# Side-chain requirements for a minibinder against a Mumia SIS domain-containing protein

The site on the SIS domain-containing protein from Mumia sp. ZJ1417 mixes two kinds of chemistry: a largely nonpolar helical face, and polar and charged groups along its borders and loops. A binder has to cover the first without burying the second unpaired. The starting design is a helical minibinder of 74 residues that presents its second and third helices to this site. All structures here are models, and every effect on binding is a prediction drawn from them rather than a measurement.

Target sequence: MRNAADHSLDVLATEAAAIATATRVHVYAVSGSGVMARELELRLSRIGVACWTYADVHDGLVAAAQLSAPDVAIAISYSGETDETLDMLAIARDHGAGTVAITAGPRSRLAKLADHVLVTVAEETTFQDGPLASRHSELAVVEMLYLAVGQRAVRPRRPERRTRTTRTHPR

Starting binder sequence: DSDELRRKFERLYREAKRLLKKSNNPFTPDLRKLLKMIRELYDKADGDDSTPIETFVLMLEAMIRILEDFEEDQ

Here is the predicted structure of the unmutated complex.
């Protein structure tokens, strides 16, 4: 088993492929993490991904129970220790969705729960990141995921798609 | 370690720039802006430890993977 957690950003392309072909994508996040979940959802929606965010655990648990393969559930939690977010992702996983965590806690419960982890830089801990670096690290990960998905979502049909019979042969 | 990571960052940065110059990826403008953001964050890092450098190296590796995947499909 290759350790995807050691190379979380290296698995970005793999997760982007899963998201680009997913029937549904859910993003679970509460409180302050909800802002980044909304940013991700808006970007994915722009490129045609069916994506919903859930910030209320009651609604999120019900929604998570509807997932199946090849759906994808993404959880965003700075610490990776947010019970509501863990609960929603666990239900999604139990129903067969692929799971992704976005967190600054690579050893957190969230990171251990998810199939794949995209690690952000720890926020405001000392001199490690500087104030600007920690905010931009989170946004950079969201942007990279969005762009990785976007290029995969458009590429299958770009070459010589002038043949109108391939996908629109209603005849 | 830190010096090795900085050398790796510079090598990957040059590779990402090279791939972006020849890419027909429709998101190339957004990828160029992202690459500049990563560079600026790297340059502004305090040098307090190697953690930010590792993260920026990983970001460049992922970016190169994204560009190479697109190129393979052409």
């Amino acid at each position: 088993m290759r350790n995807a957690a050691d190379h979380s950003l290296d698995v970005l392309a793999t997760e982007a492929a899963a998201i680009a072909t997913a029937t549904r994508v859910h993003v679970y996040a509460v409180s302050g993490s909800g802002v980044m979940a909304r940013e991700l959802e808006l970007r994915l929606s722009r490129i045609g991904v069916a994506c919903w965010t859930y910030a209320d655990v009651h609604d999120g648990l019900v929604a998570a129970a509807q997932l199946s393969a090849p759906d994808v559930a993404i959880a965003i939690s700075y610490s990776g220790e947010t019970d509501e977010t863990l609960d929603m992702l666990a239900i999604a996983r139990d129903h067969g969705a692929g799971t992704v965590a976005i967190t600054a806690g690579p050893r957190s419960r969230l990171a251990k729960l998810a199939d794949h982890v995209l690690v952000t830089v720890a926020e405001e801990t000392t001199f490690q990141d500087g104030p600007l670096a920690s905010r931009h690290s989170e946004l950079a990960v969201v942007e990279m995921l969005y762009l990785a998905v976007g290029q995969r979502a458009v590429r299958p049909r770009r070459p010589e798609r002038r043949t109108r019979t391939t996908r629109t042969h209603p005849r | 370690d830190s010096d090795e990571l900085r050398r790796k960052f510079e090598r990957l940065y040059r590779e990402a720039k090279r791939l972006l110059k020849k890419s027909n990826n429709p998101f190339t403008p957004d990828l160029r802006k992202l690459l500049k953001m990563i560079r600026e964050l790297y340059d502004k890092a305090d040098g307090d430890d190697s953690t930010p450098i590792e993260t920026f190296v990983l970001m460049l590796e992922a970016m190169i993977r994204i560009l190479e995947d697109f190129e393979e499909d052409q």

Each variant is made from, and compared with, the best design so far, called the working design. Mutations are always in the binder.

## The start of helix 3

Mutating threonine 55 to glutamine is computed to be favorable. Both side chains rest against target Val121, but the binder shifts position, and its Lys44 gains a salt bridge to target Asp129. The longer polar side chain may allow a better overall fit. Gln55 enters the working design.

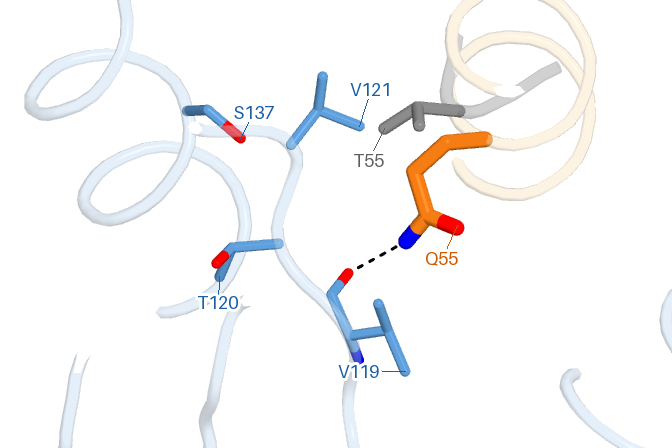
Threonine 55 to glutamine near target Val119, Thr120, Val121 and Ser137, with the old side chain gray, the new one orange and target residues blue. In every panel, a dashed line is a polar contact in that particular model; a bond that most other predictions lack is treated as absent in the text.

## Helix 2 and its partners on helix 3

The combination of phenylalanine 27 to valine, aspartate 69 to valine and aspartate 73 to glutamate is strongly disfavored by the calculation, and no reliable bound arrangement emerges. Phe27 had covered target Ile47, Tyr146, Leu147, Gly150 and Gln151, whereas the two aspartates made little contact. Loss of the ring is the likeliest cause, though it is not tested alone. The variant is dropped.

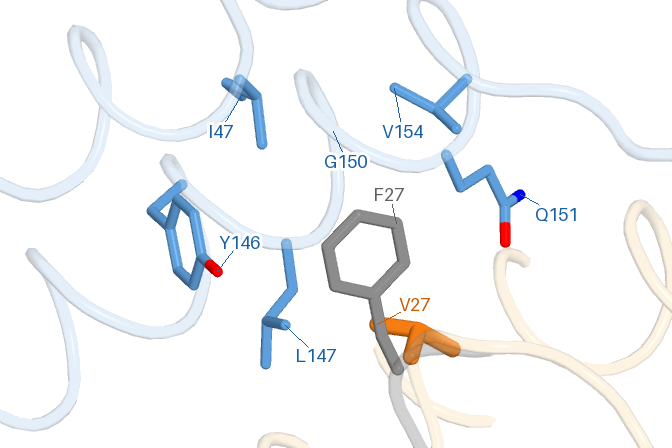
Phenylalanine 27 to valine, overlaid on the earlier pose, with target Ile47, Tyr146, Leu147 and Val154.

Changing methionine 37 to leucine and leucine 58 to isoleucine is computed to be about neutral. Leu37 keeps the contacts with target Leu139 and Ala140 and adds His136, while Ile58 still meets target Ala5. Binder Phe27 and Ile66 lose packing against target Gln151. Both mutated positions seem to accept a similar nonpolar side chain, and the working design is unchanged.

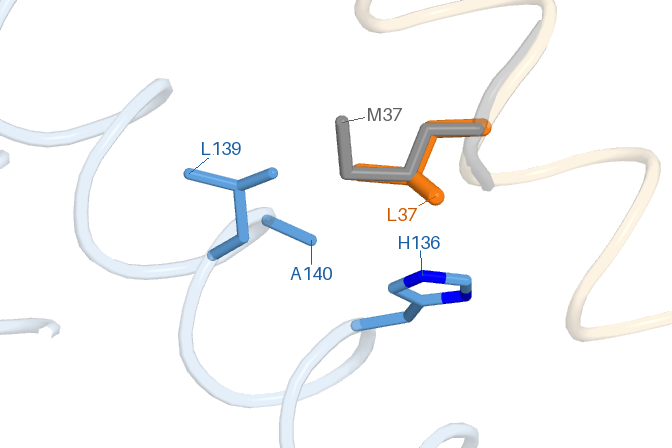
Methionine 37 to leucine beside target His136, Leu139 and Ala140.

Leucine 41 to glutamate, paired with isoleucine 66 to threonine, is computed to be highly unfavorable, leaving the binder's placement uncertain. Leu41 had nestled against target Phe127, His136 and Ser137, and Ile66 against Ala148 and Gln151. Burying a carboxylate at one position or shrinking the nonpolar surface at the other could each be costly. Neither mutation is kept.

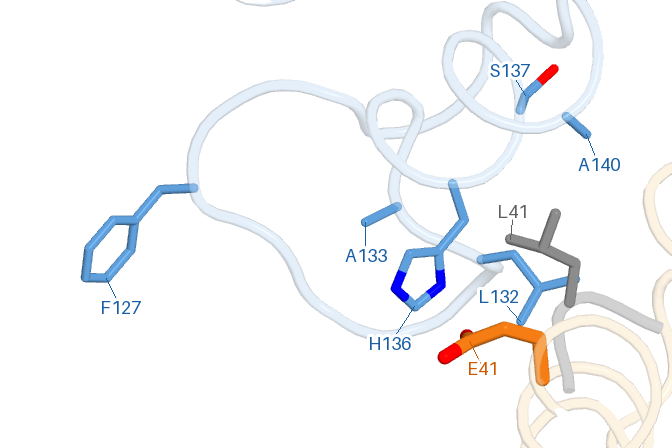
Leucine 41 to glutamate among target Phe127, Ala133, His136 and Ser137.

The calculation strongly disfavors phenylalanine 27 to asparagine with lysine 44 to glutamate and aspartate 73 to serine. No dependable complex is predicted. A small amide is a poor substitute for the ring over target Ile47 and Leu147, and Glu44 would put a negative charge where lysine paired with target Asp129. Asp73 had no stable contact. The effects cannot be separated, and the variant is discarded.

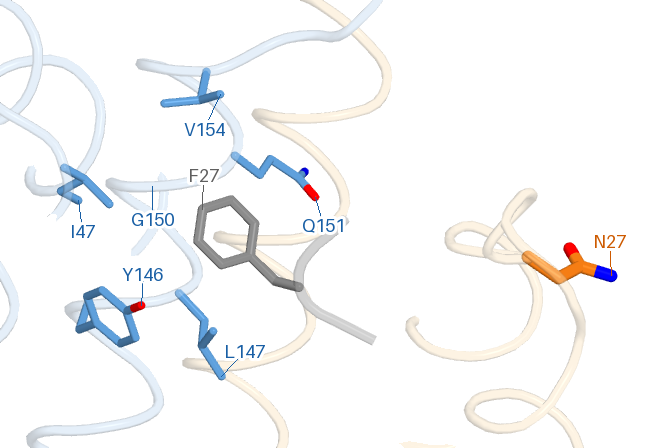
Phenylalanine 27 to asparagine, overlaid on the earlier pose, with target Ile47, Tyr146, Leu147 and Val154.

Aspartate 30 to glutamate with glutamate 54 to phenylalanine is also computed to be very unfavorable, without a trustworthy pose. Asp30 had hydrogen-bonded to target Tyr146 and lain against Leu147, while Glu54 had no lasting partner. An extra methylene might spoil the hydrogen bond, but the new aromatic ring could also be responsible. Both original residues stay.

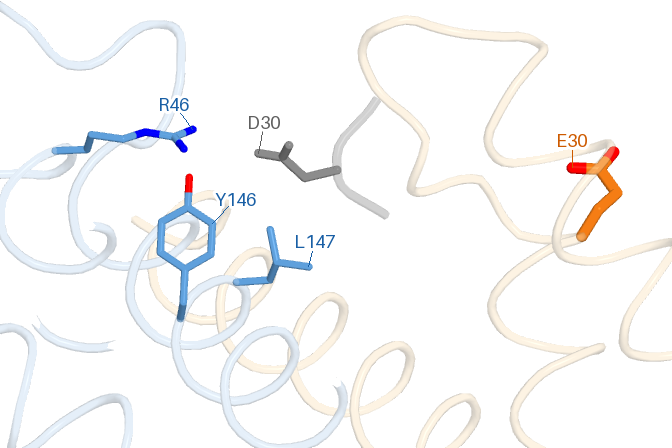
Aspartate 30 to glutamate, overlaid on the earlier pose, near target Arg46, Tyr146 and Leu147.

## The end of helix 3

Together, lysine 8 to glutamine, methionine 63 to leucine and phenylalanine 70 to methionine are favored by the calculation. Positions 8 and 63 make no consistent target contact, and Met70 meets target Gln151 as the ring did. Binder Phe27 trades target Gln151 for Val154, and binder Asp69 settles against Gln151. However, binder Asn25 loses its hydrogen bond to Gln151, and Asp30 leaves target Leu147 and nears the like-charged Glu143. These mixed changes do not clearly explain the gain. All three mutations are carried forward.

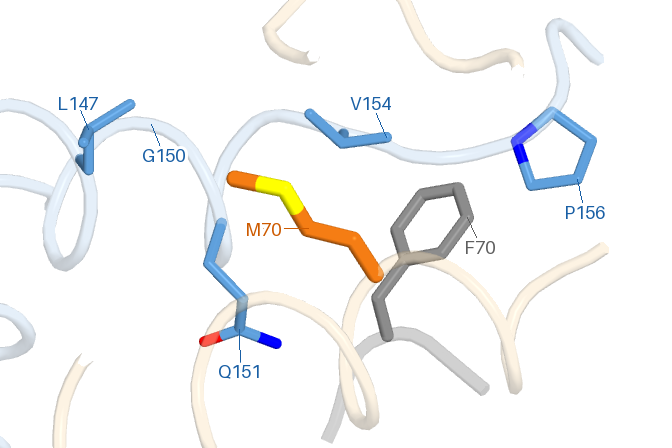
Phenylalanine 70 to methionine near target Leu147, Gln151 and Val154.

## The loop after helix 2 and the body of helix 3

Aspartate 46 to glutamate is computed to be unfavorable. Asp46, in a binder loop, had only grazed target Thr126 and Gln128, and Glu46 holds neither. The binder shifts, with its Leu58 leaving target Ala5 and its Glu61 reaching target Leu9. The shorter side chain may suit the loop's shape better, and it is retained.

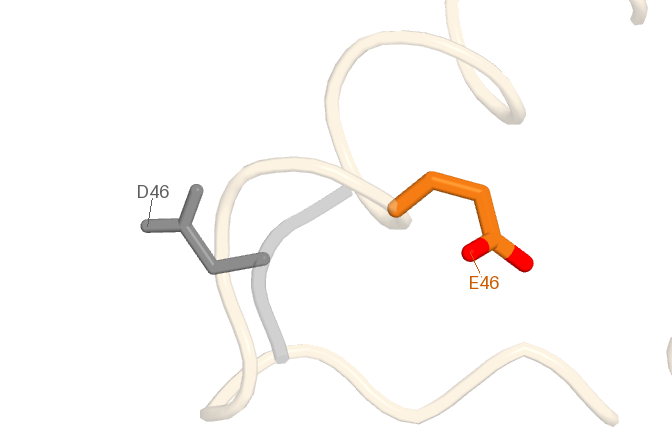
Aspartate 46 to glutamate, with the old binder overlaid on the new pose and no target residue near enough to draw.

Glutamine 55 to leucine is strongly disfavored by the calculation. Leucine keeps target Val121 and adds Thr120, so lost contacts do not account for the result. Since glutamine also outperforms threonine, the position may prefer a side chain that is both long and polar. Gln55 remains.

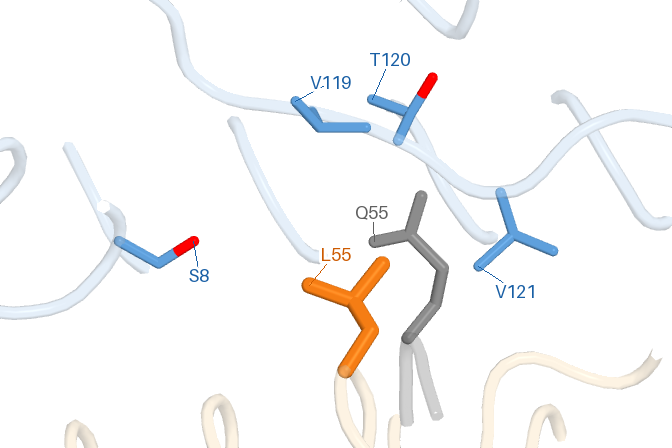
Glutamine 55 to leucine beside target Ser8, Val119, Thr120 and Val121.

Methionine 59 to glutamine with glutamate 61 to leucine is computed to be favorable. Gln59 keeps target Met144 but gives up Ala140. Leu61 packs against target Leu9, which the glutamate had only brushed, plausibly a better match for that nonpolar surface. Binder Arg65 gains a salt bridge to target Asp10, Ala62 reaches target Met144, and Asp30 returns to target Leu147. The pair joins the working design, with the individual contributions unresolved.

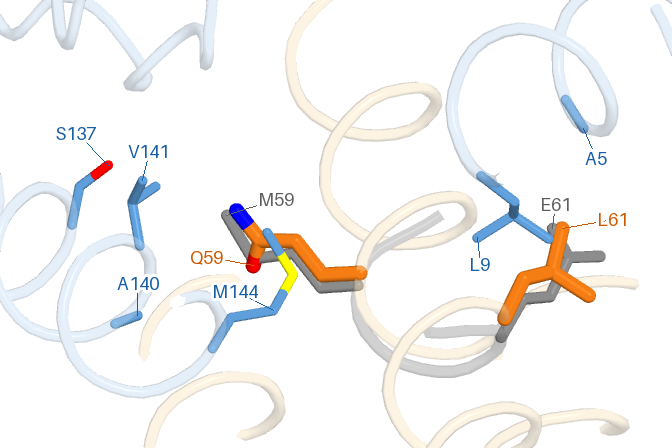
Methionine 59 to glutamine and glutamate 61 to leucine, with target Ala5, Leu9, Ala140 and Met144.

The calculation favors alanine 45 to valine combined with aspartate 69 to glycine. Val45 lies against target Phe127, which alanine scarcely reached, while Gly69 nearly lets go of target Gln151. Binder Leu41, Asp46 and Val57 gain contacts with target Ala133, Gln128 and Met1, respectively, although binder Pro52 leaves target Val121 and Asp73 loses a hydrogen bond to Gln151. Closer packing on the target loop is a possible explanation, but removing the charge at 69 may also help. Both mutations are adopted.

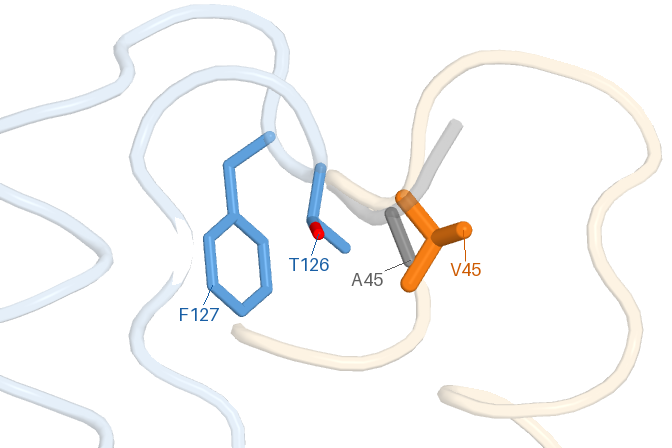
Alanine 45 to valine next to target Thr126 and Phe127.

## Along the target's helical face and its borders

Methionine 37 to aspartate with glycine 69 to tryptophan is computed to be unfavorable. Asp37 hydrogen-bonds to target His136 but abandons Leu139 and Ala140. Trp69 adds packing against target Ala13 and Gln151, plus a backbone hydrogen bond to the latter. Contacts with target Met1 and Tyr146 are lost elsewhere. Given the earlier tolerance of leucine at 37, replacing nonpolar packing with a charge is a reasonable suspect. The variant is set aside.

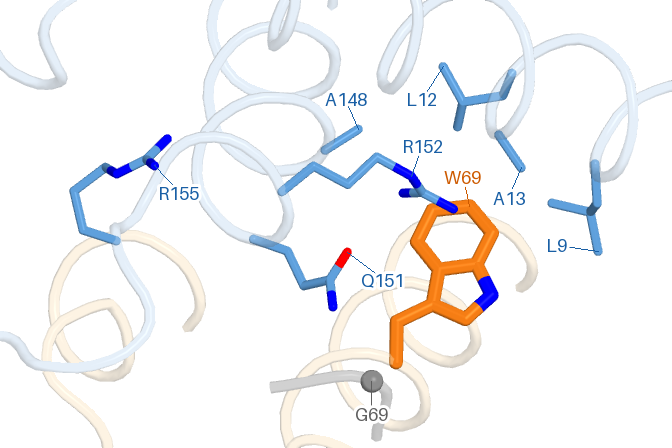
Glycine 69 to tryptophan near target Leu9, Ala13, Ala148 and Gln151.

Phenylalanine 27 to tyrosine with aspartate 46 to glutamate is heavily disfavored by the calculation. Tyr27 keeps most of the ring's contacts but loses target Val154. Glu46 forfeits a backbone hydrogen bond to target Thr126 and packing on Gln128, and binder Leu41 and Lys44 also lose contacts with that target loop. Glu46 was unfavorable alone in an earlier background, so the tyrosine's share is uncertain. Neither is retained.

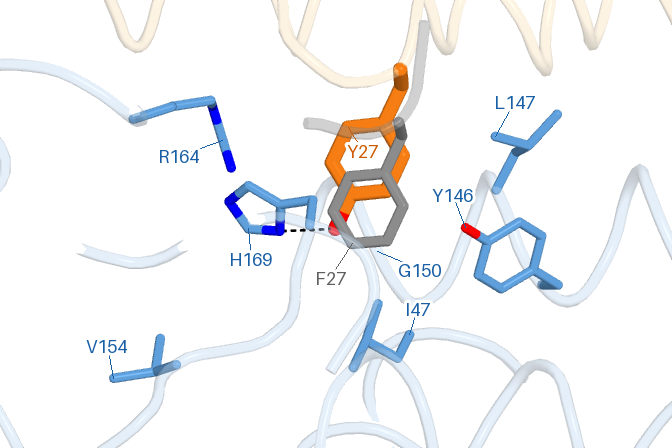
Phenylalanine 27 to tyrosine among target Ile47, Tyr146, Leu147 and Val154.

Lysine 44 to serine makes little computed difference. The backbone hydrogen bond to target Gln128 survives, while the salt bridge to Asp129 disappears, as does packing by binder Asp30 on target Leu147 and Asp46 on Gln128. The salt bridge therefore appears dispensable in this design. The working design keeps Lys44.

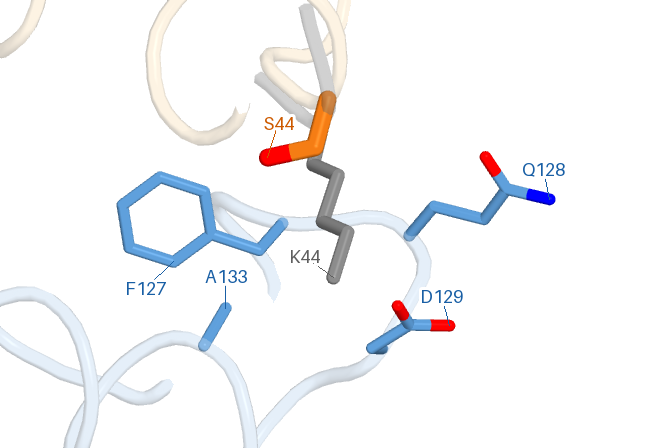
Lysine 44 to serine beside target Phe127, Gln128 and Asp129.

Serine 23 to asparagine with methionine 70 to arginine is computed to be strongly unfavorable. Position 23 has no regular target partner in either form. Arg70 loses methionine's contact with target Gln151, and binder Ile66 comes off target Leu147. The charge may unsettle this end of helix 3, though an effect of Asn23 on the binder's loop cannot be excluded. The variant is not kept.

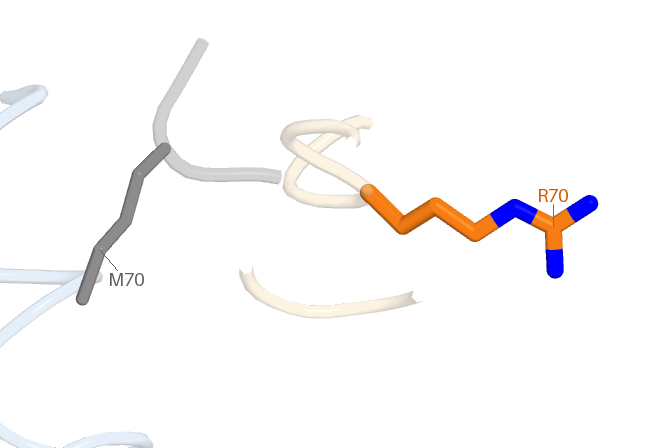
Methionine 70 to arginine, with the old binder overlaid on the new pose and no target residue near enough to draw.

## The resulting complex

The best design overall carries Gln8, Val45, Gln55, Gln59, Leu61, Leu63, Gly69 and Met70. It is computed to be far more favorable than the start, and its interface is predicted with confidence.

Final binder sequence: DSDELRRQFERLYREAKRLLKKSNNPFTPDLRKLLKMIRELYDKVDGDDSTPIEQFVLQLLALIRILEGMEEDQ

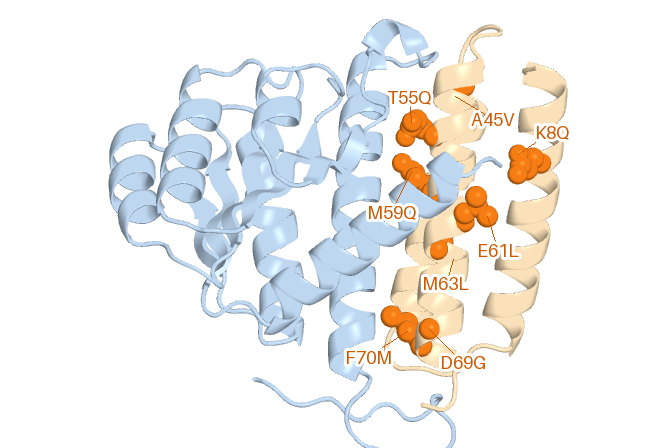
The final complex, with the target pale blue, the binder pale orange and side chains that differ from the start as orange spheres.

## What the target wants from a binder

The predictions favor a nonpolar stripe along binder helix 2. Phe27 covers target Ile47, Tyr146, Leu147 and Val154, Leu31 and Leu34 pack around target Leu147, methionine or leucine at 37 covers Leu139 and Ala140, and Leu41 and Val45 meet Phe127. On helix 3, Ile66 lies on target Leu147 and Ala148, and an uncharged side chain such as Met70 meets Gln151.

At the borders, the favored design uses binder Asp30 to hydrogen-bond with target Tyr146, and Arg65 to pair with target Asp10. The backbone at binder positions 44 and 46 holds the target loop at Gln128 and Thr126. Position 46 prefers aspartate, and position 55, beside target Val121, prefers glutamine.

The clearest mutations to avoid are leucine at 55 and glutamate at 46, each disfavored alone. Variants that replace Phe27, lengthen Asp30, make Ile66 polar or put a charge at 37, 41 or 70 are also disfavored, although that evidence comes from combined mutations.